# Substitutions in an antibody Fv modelled against the GpW protein

The target was the GpW protein from Pseudomonadota: MAFTAEQLATLESAAASGTLRVQFGDKVVQYQTLPDLLAAIRLARSDVLDDNTRCITRRRYAIYDRS

The starting binder was an antibody Fv: VH: QVQLVQSGAEVKKPGSSVKVSCRASGGTFDEHLYSWVRQAPGQGLEWMGGIVPALDLTHYAQKFQGRVTITADASTSTAYMELSSLRSEDTAVYYCARSKYQKNPYYGYSTLYPPYWGQGTLVTVSS VL: AIRMTQSPSSVSASVGDRVTITCRASQSIGYNLAWYQQKPGKAPKLLIYSASSLASGVPSRFSGSGSGTDFTLTISSLQPEDFATYYCQQKDSSDTTFGPGTKVDIK

The two are predicted to dock like this:
């Protein structure tokens, strides 16, 4: 899943509020553990950083559920 | 066994700030959710916000947005809550809590609920 | 934010009584509900998570039920150590909220 900056903020708020159920527009993702949610956040931070720096030769959003 | 030990009681004047500490021991510090909950005398529990230290992730309840700051120091395994612009209605016991994954047999996945609580810190705001 | 209510606000009961406390959410929260016990001067103690799951070390006389908007905590045979205030908490939204509490008093 390719993450936007807005989706990243949603994941971060969920982790810090203790909710493992995250809504992305019409979709709901249920994380099983906090480490799983943190792993998703680490991935989302990498996606957002790579977009901002333009250092990725290949965009990853075609792999992720992003409309 | 996880222990959360909070700083001592404080007396503050209106308009000032207070910073309460919560030292964690008995395990890892950084990949856990630490929450702050307060309770005014004779009143119920009120969630203020939380932090996951590993990624410096914070969320504040809307009521406290702009007045509360939650931080953590991994080198001392300590979480902090600072509340600014104090008023008399901020007189309360302030608790820190750490969540644990609690597997739900009906859902097949875990949820986060805090079995670990600090002893509480009384903050009194009076003129 | 999701508003939580509890009923009754207080109850007087004797040792051995069956006590039932209800909690209602302003919108569906699925099973994302916890129950806590708090004695005067002490931190809250987690009793029930995910509506019906007993926390570690909690006696089996405590049970939880419900889903959606209506939830119940039951103490099947009240013991002297159960006189306390009981709070529910929803964990379905980012601004998690507590109910106002139900005080269980002696007689």
């Amino acid at each position: 899943m390719a993450f936007t900056a807005e989706q990243l903020a949603t994941l971060e708020s969920a982790a810090a509020s203790g909710t493992l159920r995250v809504q992305f527009g019409d979709k709901v993702v249920q994380y099983q553990t906090l480490p799983d949610l943190l792993a998703a956040i680490r991935l989302a931070r990498s996606d957002v950083l790579d977009d901002n720096t333009r250092c990725i030769t290949r965009r990853r959003y075609a792999i992720y559920d992003r409309s | 066994q996880v222990q959360l030990v909070q700083s001592g009681a404080e007396v503050k004047k209106p308009g000032s700030s207070v910073k309460v500490s919560c030292r964690a021991s008995g395990g890892t510090f950084d990949e856990h959710l630490y929450s702050w909950v307060r309770q005014a005398p004779g009143q119920g529990l009120e969630w203020m916000g939380g932090i996951v230290p590993a990624l410096d992730l914070t969320h504040y309840a809307q009521k406290f947005q702009g007045r509360v700051t939650i931080t953590a120091d991994a080198s001392t395994s300590t979480a902090y809550m600072e509340l600014s612009s104090l008023r008399s209605e901020d007189t309360a016991v302030y608790y820190c809590a750490r969540s644990k994954y609690q597997k739900n047999p009906y859902y097949g996945y875990s949820t986060l609920y805090p079995p670990y609580w600090g002893q509480g810190t009384l903050v009194t705001v009076s003129s | 934010a999701i508003r939580m209510t509890q009923s009754p606000s207080s109850v007087s009961a004797s040792v051995g009584d069956r006590v039932t406390i209800t909690c209602r959410a302003s919108q569906s929260i699925g099973y994302n509900l916890a129950w806590y016990q708090q004695k005067p001067g002490k931190a809250p103690k987690l009793l029930i998570y995910s509506a019906s799951s007993l926390a570690s070390g909690v006696p089996s006389r405590f049970s939880g039920s419900g889903s959606g908007t209506d939830f119940t905590l039951t103490i099947s045979s009240l013991q002297p150590e159960d006189f306390a205030t009981y709070y529910c908490q929803q964990k379905d939204s980012s601004d998690t909220t507590f109910g106002p509490g139900t005080k269980v008093d002696i007689k």

The site comprised helical residues from Glu12 to Ser17 and from Leu34 to Arg45, a loop from Gly18 to Leu20, and nearby Gln30 and Gln32. Target residues carry no prefix, whereas H: and L: mark the binder's heavy and light chains, each numbered sequentially. All structures and outcomes were computed, and none was measured in a laboratory. Each step was compared with the parent sequence, meaning the best design up to that point.

## Step 1: H:Y101S

H:Tyr101, in CDR-H3, lay against Thr33, Leu34 and Pro35. When it became serine, predicted binding went up, and the variant became the parent sequence. Serine gave up that packing and hydrogen-bonded to the Gln32 backbone. The ring may have fitted awkwardly in this setting, so its removal could have mattered more than the new bond.

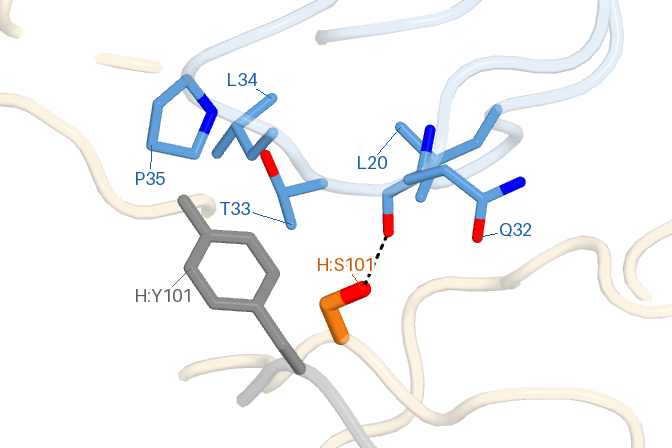
H:Y101S beside Gln32, Thr33, Leu34 and Pro35, with the old side chain gray, the new one orange and target residues blue. Only one of the repeated predictions is pictured each time, with dashes for its possible hydrogen bonds; the discussion ignores those that don't recur across predictions.

## Step 2: H:L55F

H:Leu55, in CDR-H2, contacted Leu38, Ile41 and Arg42, and its backbone hydrogen-bonded to Arg45. After H:L55F, the binder was predicted to bind more loosely, so leucine stayed. Phenylalanine kept the bond but traded packing against Ile41 for Arg45, suggesting that a flat ring matched this helical surface less well than a branched side chain.

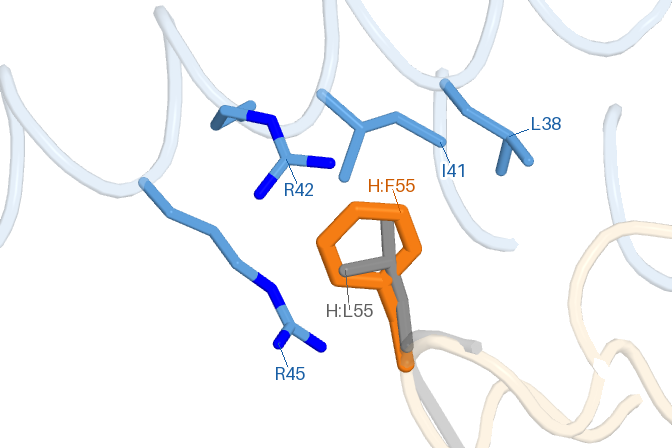
H:L55F with Leu38, Ile41, Arg42 and Arg45.

## Step 3: H:H59S

H:His59, in CDR-H2, hydrogen-bonded to Ser13 and rested on Ala16 and Ser17. Swapping in serine left an about equally good predicted binder, and the parent sequence stood. Serine retained the Ala16 and Ser17 contacts, so the lost bond to Ser13 probably contributed little.

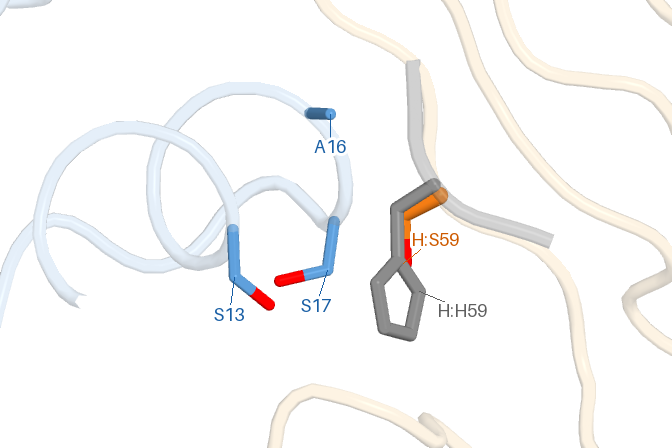
H:H59S with Ser13, Ala16 and Ser17.

## Step 4: H:L33Y

H:Leu33, in CDR-H1, packed against Ala16. In silico, the H:L33Y variant's affinity improved over the parent sequence, and the substitution was carried forward. Tyrosine hydrogen-bonded to the Ala16 backbone and covered Ser17 and Gly18. Nearby, H:Leu55 gained packing with Arg45 and H:Leu57 with Ala16, while H:Val52 lost Ala15. A ring bearing a donor plausibly suited this helix end, where backbone carbonyls tend to lack partners.

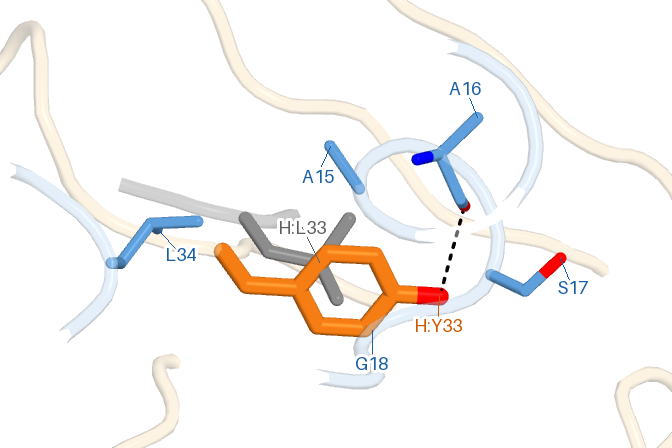
H:L33Y with Ala16, Ser17 and Gly18.

## Step 5: H:S110L

H:Ser110, in CDR-H3, touched Gln32 and hydrogen-bonded to that residue's backbone, while its own backbone bonded to Gln30. When it became leucine, predicted binding went down sharply, and serine was kept. Leucine lay against both glutamines but lost the Gln32 bond, and H:Tyr109 left Gln30. Added nonpolar bulk apparently could not replace a small, well-placed hydroxyl.

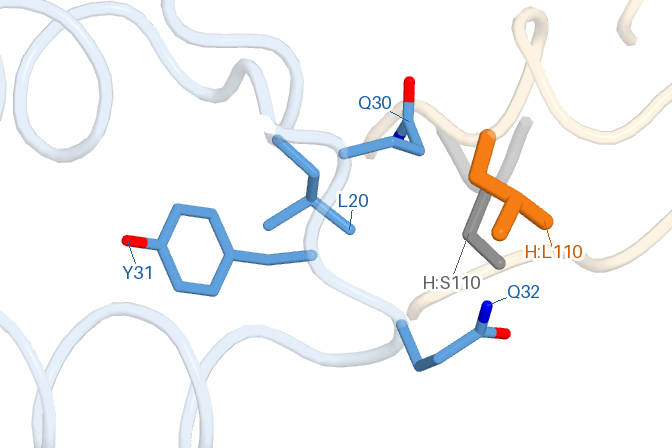
H:S110L with Leu20, Gln30, Tyr31 and Gln32.

## Step 6: H:Y33F, H:L55F and H:L57I

H:Tyr33 bonded to the Ala16 backbone, H:Leu55 contacted Leu38, Ile41, Arg42 and Arg45, and H:Leu57 in CDR-H2 touched Glu12 and Ala16. After H:Y33F, H:L55F and H:L57I, the binder was expected to bind far more loosely and was set aside. It could not be placed reliably on the target, leaving no contacts to interpret. The missing hydroxyl may have compounded the cost of H:Phe55, but the effects were inseparable.

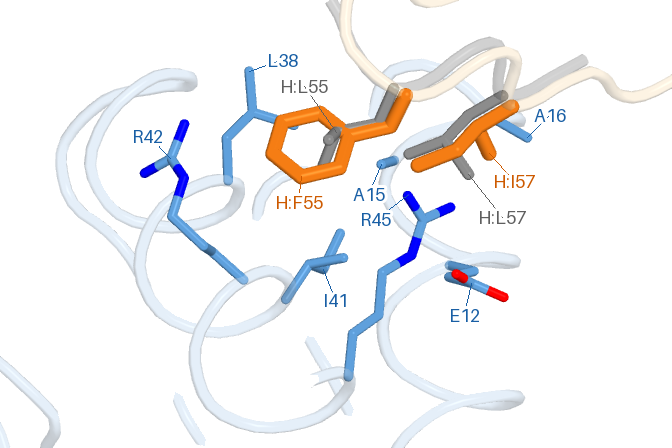
H:L55F and H:L57I with Glu12, Ala16, Leu38, Ile41, Arg42 and Arg45.

## Step 7: H:Y33H

H:Tyr33 covered Ser17 and Gly18 while bonding to Ala16. Swapping in histidine left a binder of similar predicted strength, so tyrosine remained. Histidine hydrogen-bonded to the backbones of Ala16 and Gly18 and lay along Ala16 to Gly18, although H:Ser101 lost its Gln32 bond. The position seemed to favor a hydrogen-bonding ring without requiring tyrosine specifically.

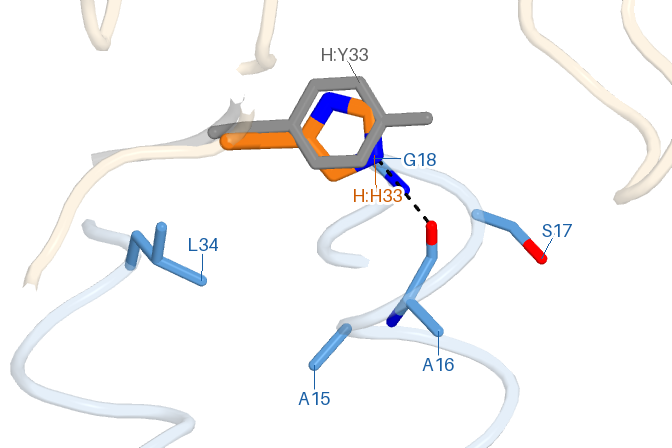
H:Y33H with Ala16, Ser17 and Gly18.

## Step 8: H:Y109G

H:Tyr109, in CDR-H3, leaned on the strand residue Gln30. The H:Y109G variant's computed affinity was on par with the parent sequence, which was retained. Glycine only grazed Gln30 and Gln32, and the bond from H:Ser101 to Gln32 disappeared. Neither the ring nor that bond appeared to add much net stability.

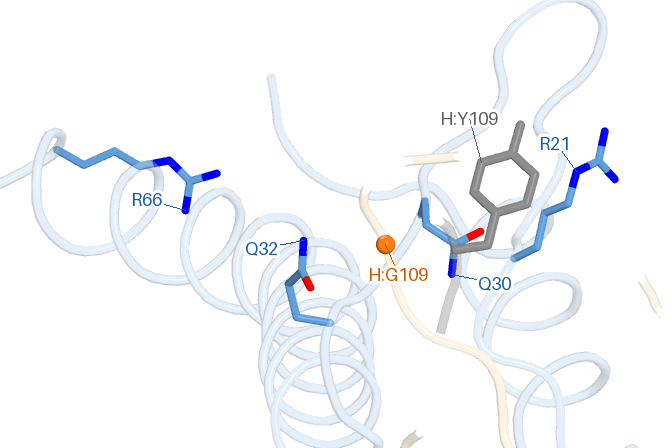
H:Y109G with Arg21, Gln30, Gln32 and Arg66.

## Step 9: H:S101A

H:Ser101 hydrogen-bonded to the Gln32 backbone. When it became alanine, predicted binding stayed about level, and the parent sequence was unchanged. Alanine made only marginal contact with Leu20 and Gln32. Since the hydroxyl was dispensable, the gain in step 1 more likely came from removing the tyrosine as it then sat.

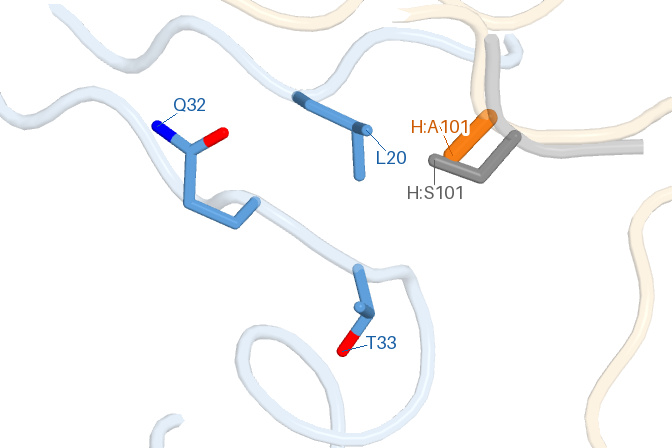
H:S101A with Leu20, Gln32 and Thr33.

## Step 10: H:G50P

H:Gly50, in CDR-H2, scarcely reached Ala16. After H:G50P, modelled binding was far looser, and glycine stayed. Proline was similarly peripheral, but H:Val52 lost Leu34, H:Leu57 lost Ala16 and H:Ser110 lost its Gln30 bond. H:Tyr33 gained packing with Ala16, and H:Leu112 a backbone bond with Gly18. Proline's constrained backbone probably disturbed the structure supporting the contact residues.

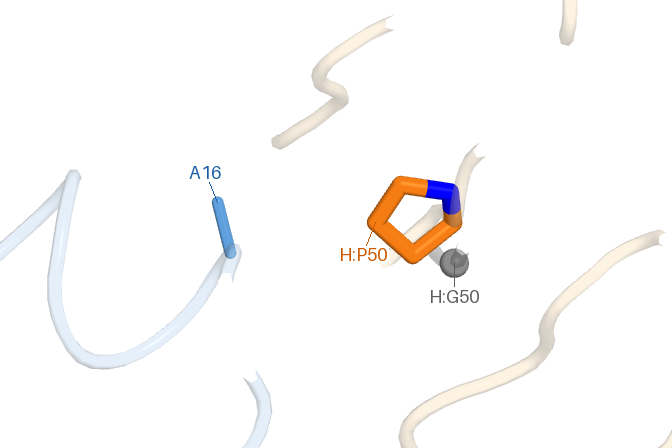
H:G50P with Ala16.

## Step 11: H:E31D

H:Glu31, in CDR-H1, packed against Leu38 and formed a salt bridge with Arg42. Swapping in aspartate left a weaker predicted binder, which was not kept. Aspartate lost the bridge and merely brushed Leu34, Pro35 and Leu38. With the charge unchanged, the likely cause was the reach lost with one methylene group.

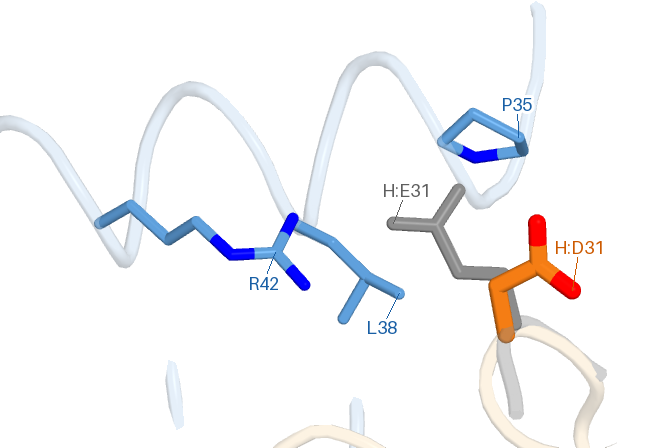
H:E31D with Pro35, Leu38 and Arg42.

## Step 12: H:L112P

H:Leu112, in CDR-H3, sat against Gly18 and Leu20. In silico, the H:L112P variant's affinity declined steeply, and the parent sequence stood. Proline touched the same residues, but the binder shifted on the target. L:Asp92 gained a salt bridge with Arg21, whereas H:Val52 lost Leu34, H:Ser101 lost Gln32 and H:Tyr109 lost Gln30. Altered loop geometry was thus a likelier cause than local packing.

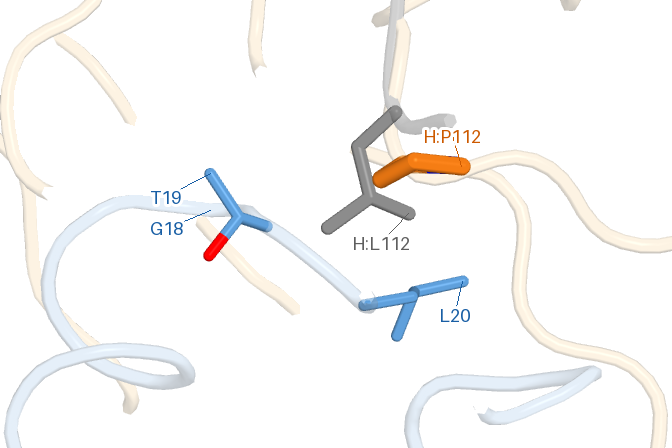
H:L112P with Gly18, Thr19 and Leu20.

## Step 13: H:E31D, H:V52I and H:L57I

H:Glu31 engaged Leu38 and Arg42, H:Val52 in CDR-H2 contacted Leu34 and Leu38, and H:Leu57 touched Glu12 and Ala16. When H:E31D, H:V52I and H:L57I were made together, predicted binding went down greatly, and none was retained. No dependable arrangement of the complex emerged. Aspartate had already been unfavorable alone, and either isoleucine might have added a steric mismatch.

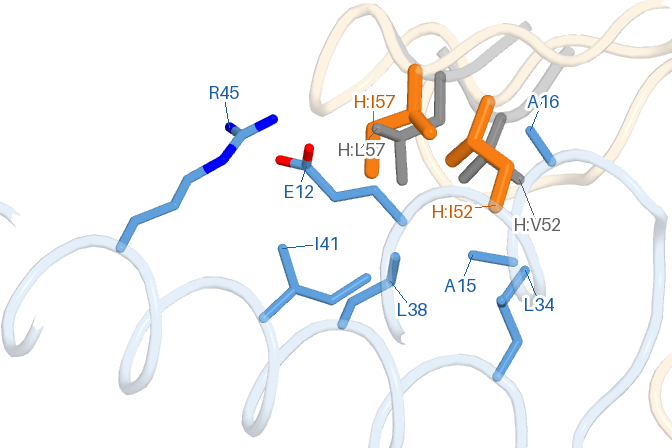
H:V52I and H:L57I with Glu12, Ala16, Leu34 and Leu38.

## Step 14: H:Y109W

H:Tyr109 rested on Gln30. After H:Y109W, the binder was predicted to bind more loosely, so tyrosine stayed. Tryptophan also rested on Gln30, and the contacts did not explain the decline. Given that glycine was tolerated, extra bulk may have carried a cost where a ring offered little benefit.

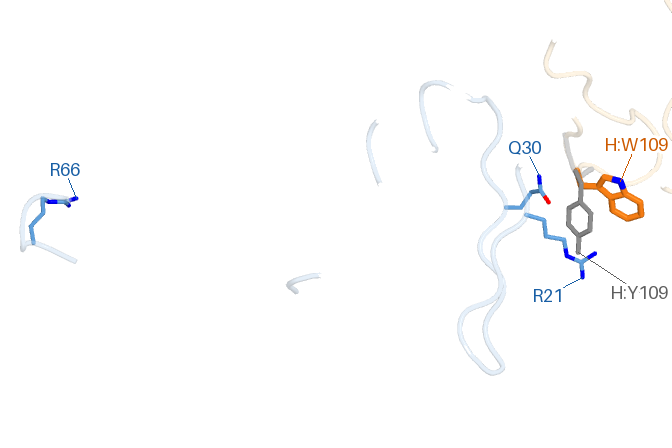
H:Y109W with Arg21, Gln30 and Arg66.

## Step 15: H:Y33W, H:S101Y and H:P114L

H:Tyr33 engaged Ala16 to Gly18, H:Ser101 bonded to Gln32, and H:Pro114 in CDR-H3 had no consistent target contact. Swapping in H:Y33W, H:S101Y and H:P114L left a stronger predicted binder, which became the parent sequence.

Tryptophan preserved the Ala16 backbone bond and the packing over Ser17 and Gly18, while H:Leu114 made no lasting contact. The restored H:Tyr101 now hydrogen-bonded to the Gly18 backbone and lay against Gly18, Leu20 and Leu34, no longer against Thr33 and Pro35. L:Lys91 gained a bond to the Ser17 backbone and contact with Gly18. Meanwhile, H:Ser110 lost its Gln30 bond and Gln32 packing, and H:Leu112 lost Leu20. The new surroundings may have given tyrosine a better seat than it had at the start, although no single substitution could be credited.

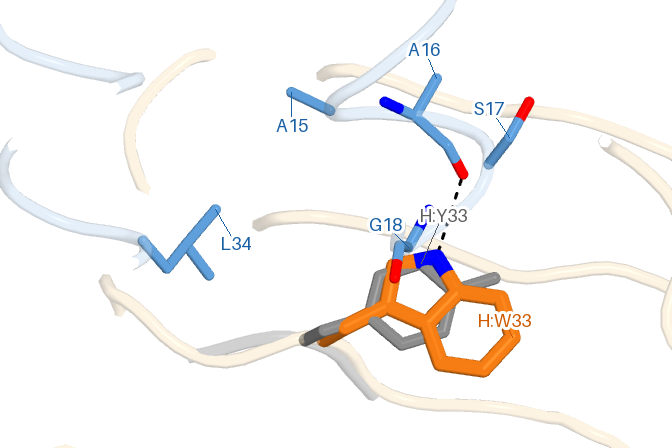
H:Y33W with Ala16, Ser17, Gly18 and Leu34.

## Step 16: H:W33Y, H:L55F and H:G108R

H:Trp33 engaged Ala16 to Gly18, H:Leu55 met the helix from Leu38 to Arg45, and H:Gly108 in CDR-H3 grazed Gln32. With H:W33Y, H:L55F and H:G108R, computed affinity declined relative to the parent sequence, which was kept. Tyrosine maintained the Ala16 bond, phenylalanine kept the helical packing but lost the backbone bond to Arg45, and arginine hardly reached Gln30. H:Tyr101 gained Thr19, and H:Ser110 bonded to Gln30 as H:Tyr109 left it. H:L55F, unfavorable alone, was a plausible contributor.

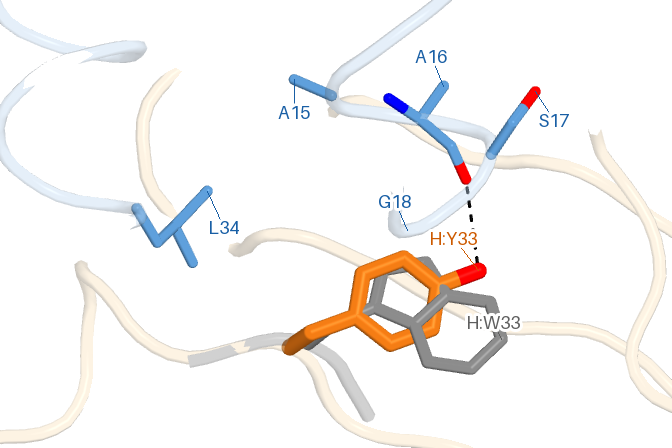
H:W33Y with Ala16, Ser17, Gly18 and Leu34.

## Step 17: H:L57A, H:G108S and H:Y109D

H:Leu57 contacted Glu12 and Ala16, H:Gly108 skimmed Gln32, and H:Tyr109 lay on Gln30. When H:L57A, H:G108S and H:Y109D were combined, predicted binding went down sharply, and the variant was discarded. Alanine and aspartate kept only faint contacts, and serine had no steady one. The binder shifted, separating H:Val52 from Leu34 and H:Leu55 from Arg42, and breaking the bond from H:Tyr101 to Gly18. Truncating leucine may have removed a support, though the other substitutions could also have been responsible.

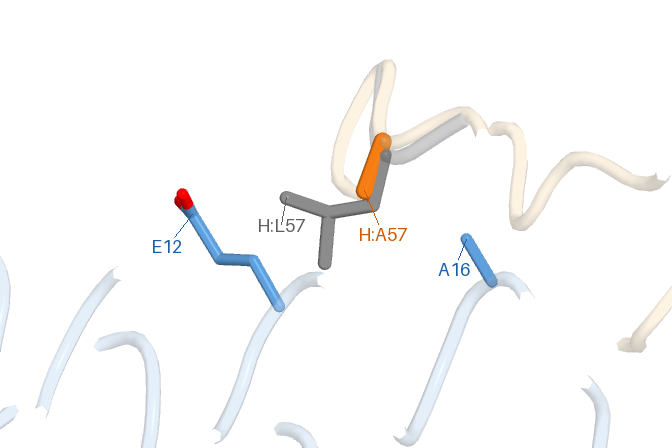
H:L57A with Glu12 and Ala16, the old binder superimposed on the new pose.

## Step 18: H:S110L

In the current parent sequence, H:Ser110 still hydrogen-bonded to the Gln32 backbone. After H:S110L, the binder was expected to bind more loosely, and serine was retained. Leucine exchanged the bond for packing against Leu20 and Gln32. A decline in this second background supported a preference for a small polar side chain.

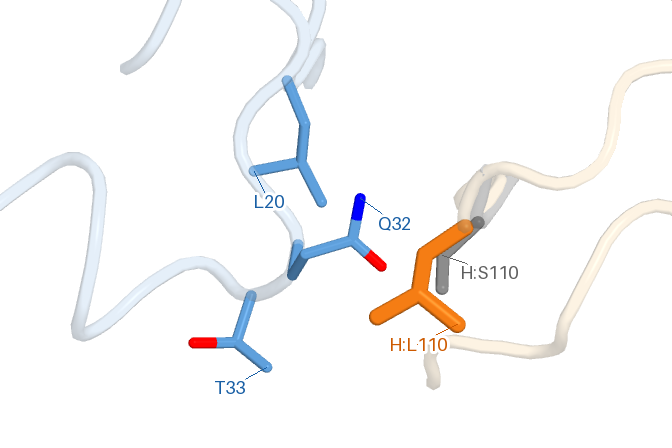
H:S110L with Leu20, Gln32 and Thr33.

## The resulting design: H:L33W and H:P114L

The best design overall came from step 15: VH: QVQLVQSGAEVKKPGSSVKVSCRASGGTFDEHWYSWVRQAPGQGLEWMGGIVPALDLTHYAQKFQGRVTITADASTSTAYMELSSLRSEDTAVYYCARSKYQKNPYYGYSTLYLPYWGQGTLVTVSS VL: AIRMTQSPSSVSASVGDRVTITCRASQSIGYNLAWYQQKPGKAPKLLIYSASSLASGVPSRFSGSGSGTDFTLTISSLQPEDFATYYCQQKDSSDTTFGPGTKVDIK

Because H:Tyr101 had been restored, it differed from the start only by H:L33W and H:P114L. Its predicted binding was far better than the starting binder's, and its interface was modelled with moderate confidence.

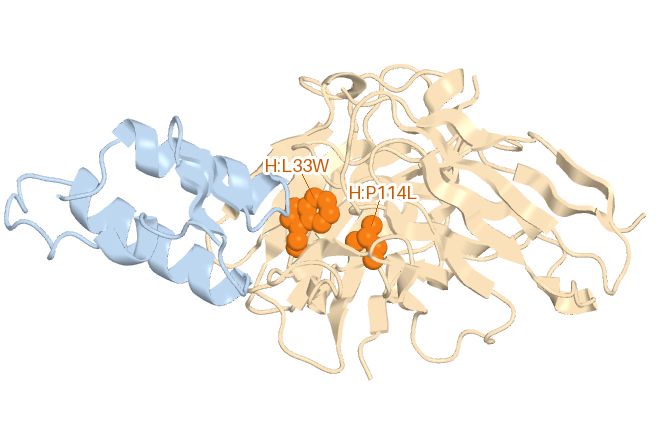
The whole final complex, with the target pale blue, the binder pale orange and side chains that differ from the start as orange spheres.

## What the predictions favored

At the helix end and loop spanning Ala16 to Gly18, the predictions favored side chains that hydrogen-bond to the target's backbone. The clearest case was a donor-bearing ring at H:33, where tyrosine and histidine were comparable and tryptophan served in the best combination. H:Tyr101 and L:Lys91 joined this network in that design, although serine had been preferred at H:101 in the starting background. Beside Gln32, the small hydroxyl-bearing H:Ser110 was favored over leucine.

Along the helices, the favored arrangement paired an acid long enough to reach Arg42, H:Glu31, with aliphatic packing from H:Leu55, H:Val52 and H:Leu57, the last two having been varied only in combinations. H:His59 and H:Tyr109 tolerated smaller side chains. The predictions argued against proline at H:50 or H:112, a shorter acid at H:31, phenylalanine at H:55, tryptophan at H:109 and nonpolar bulk at H:110.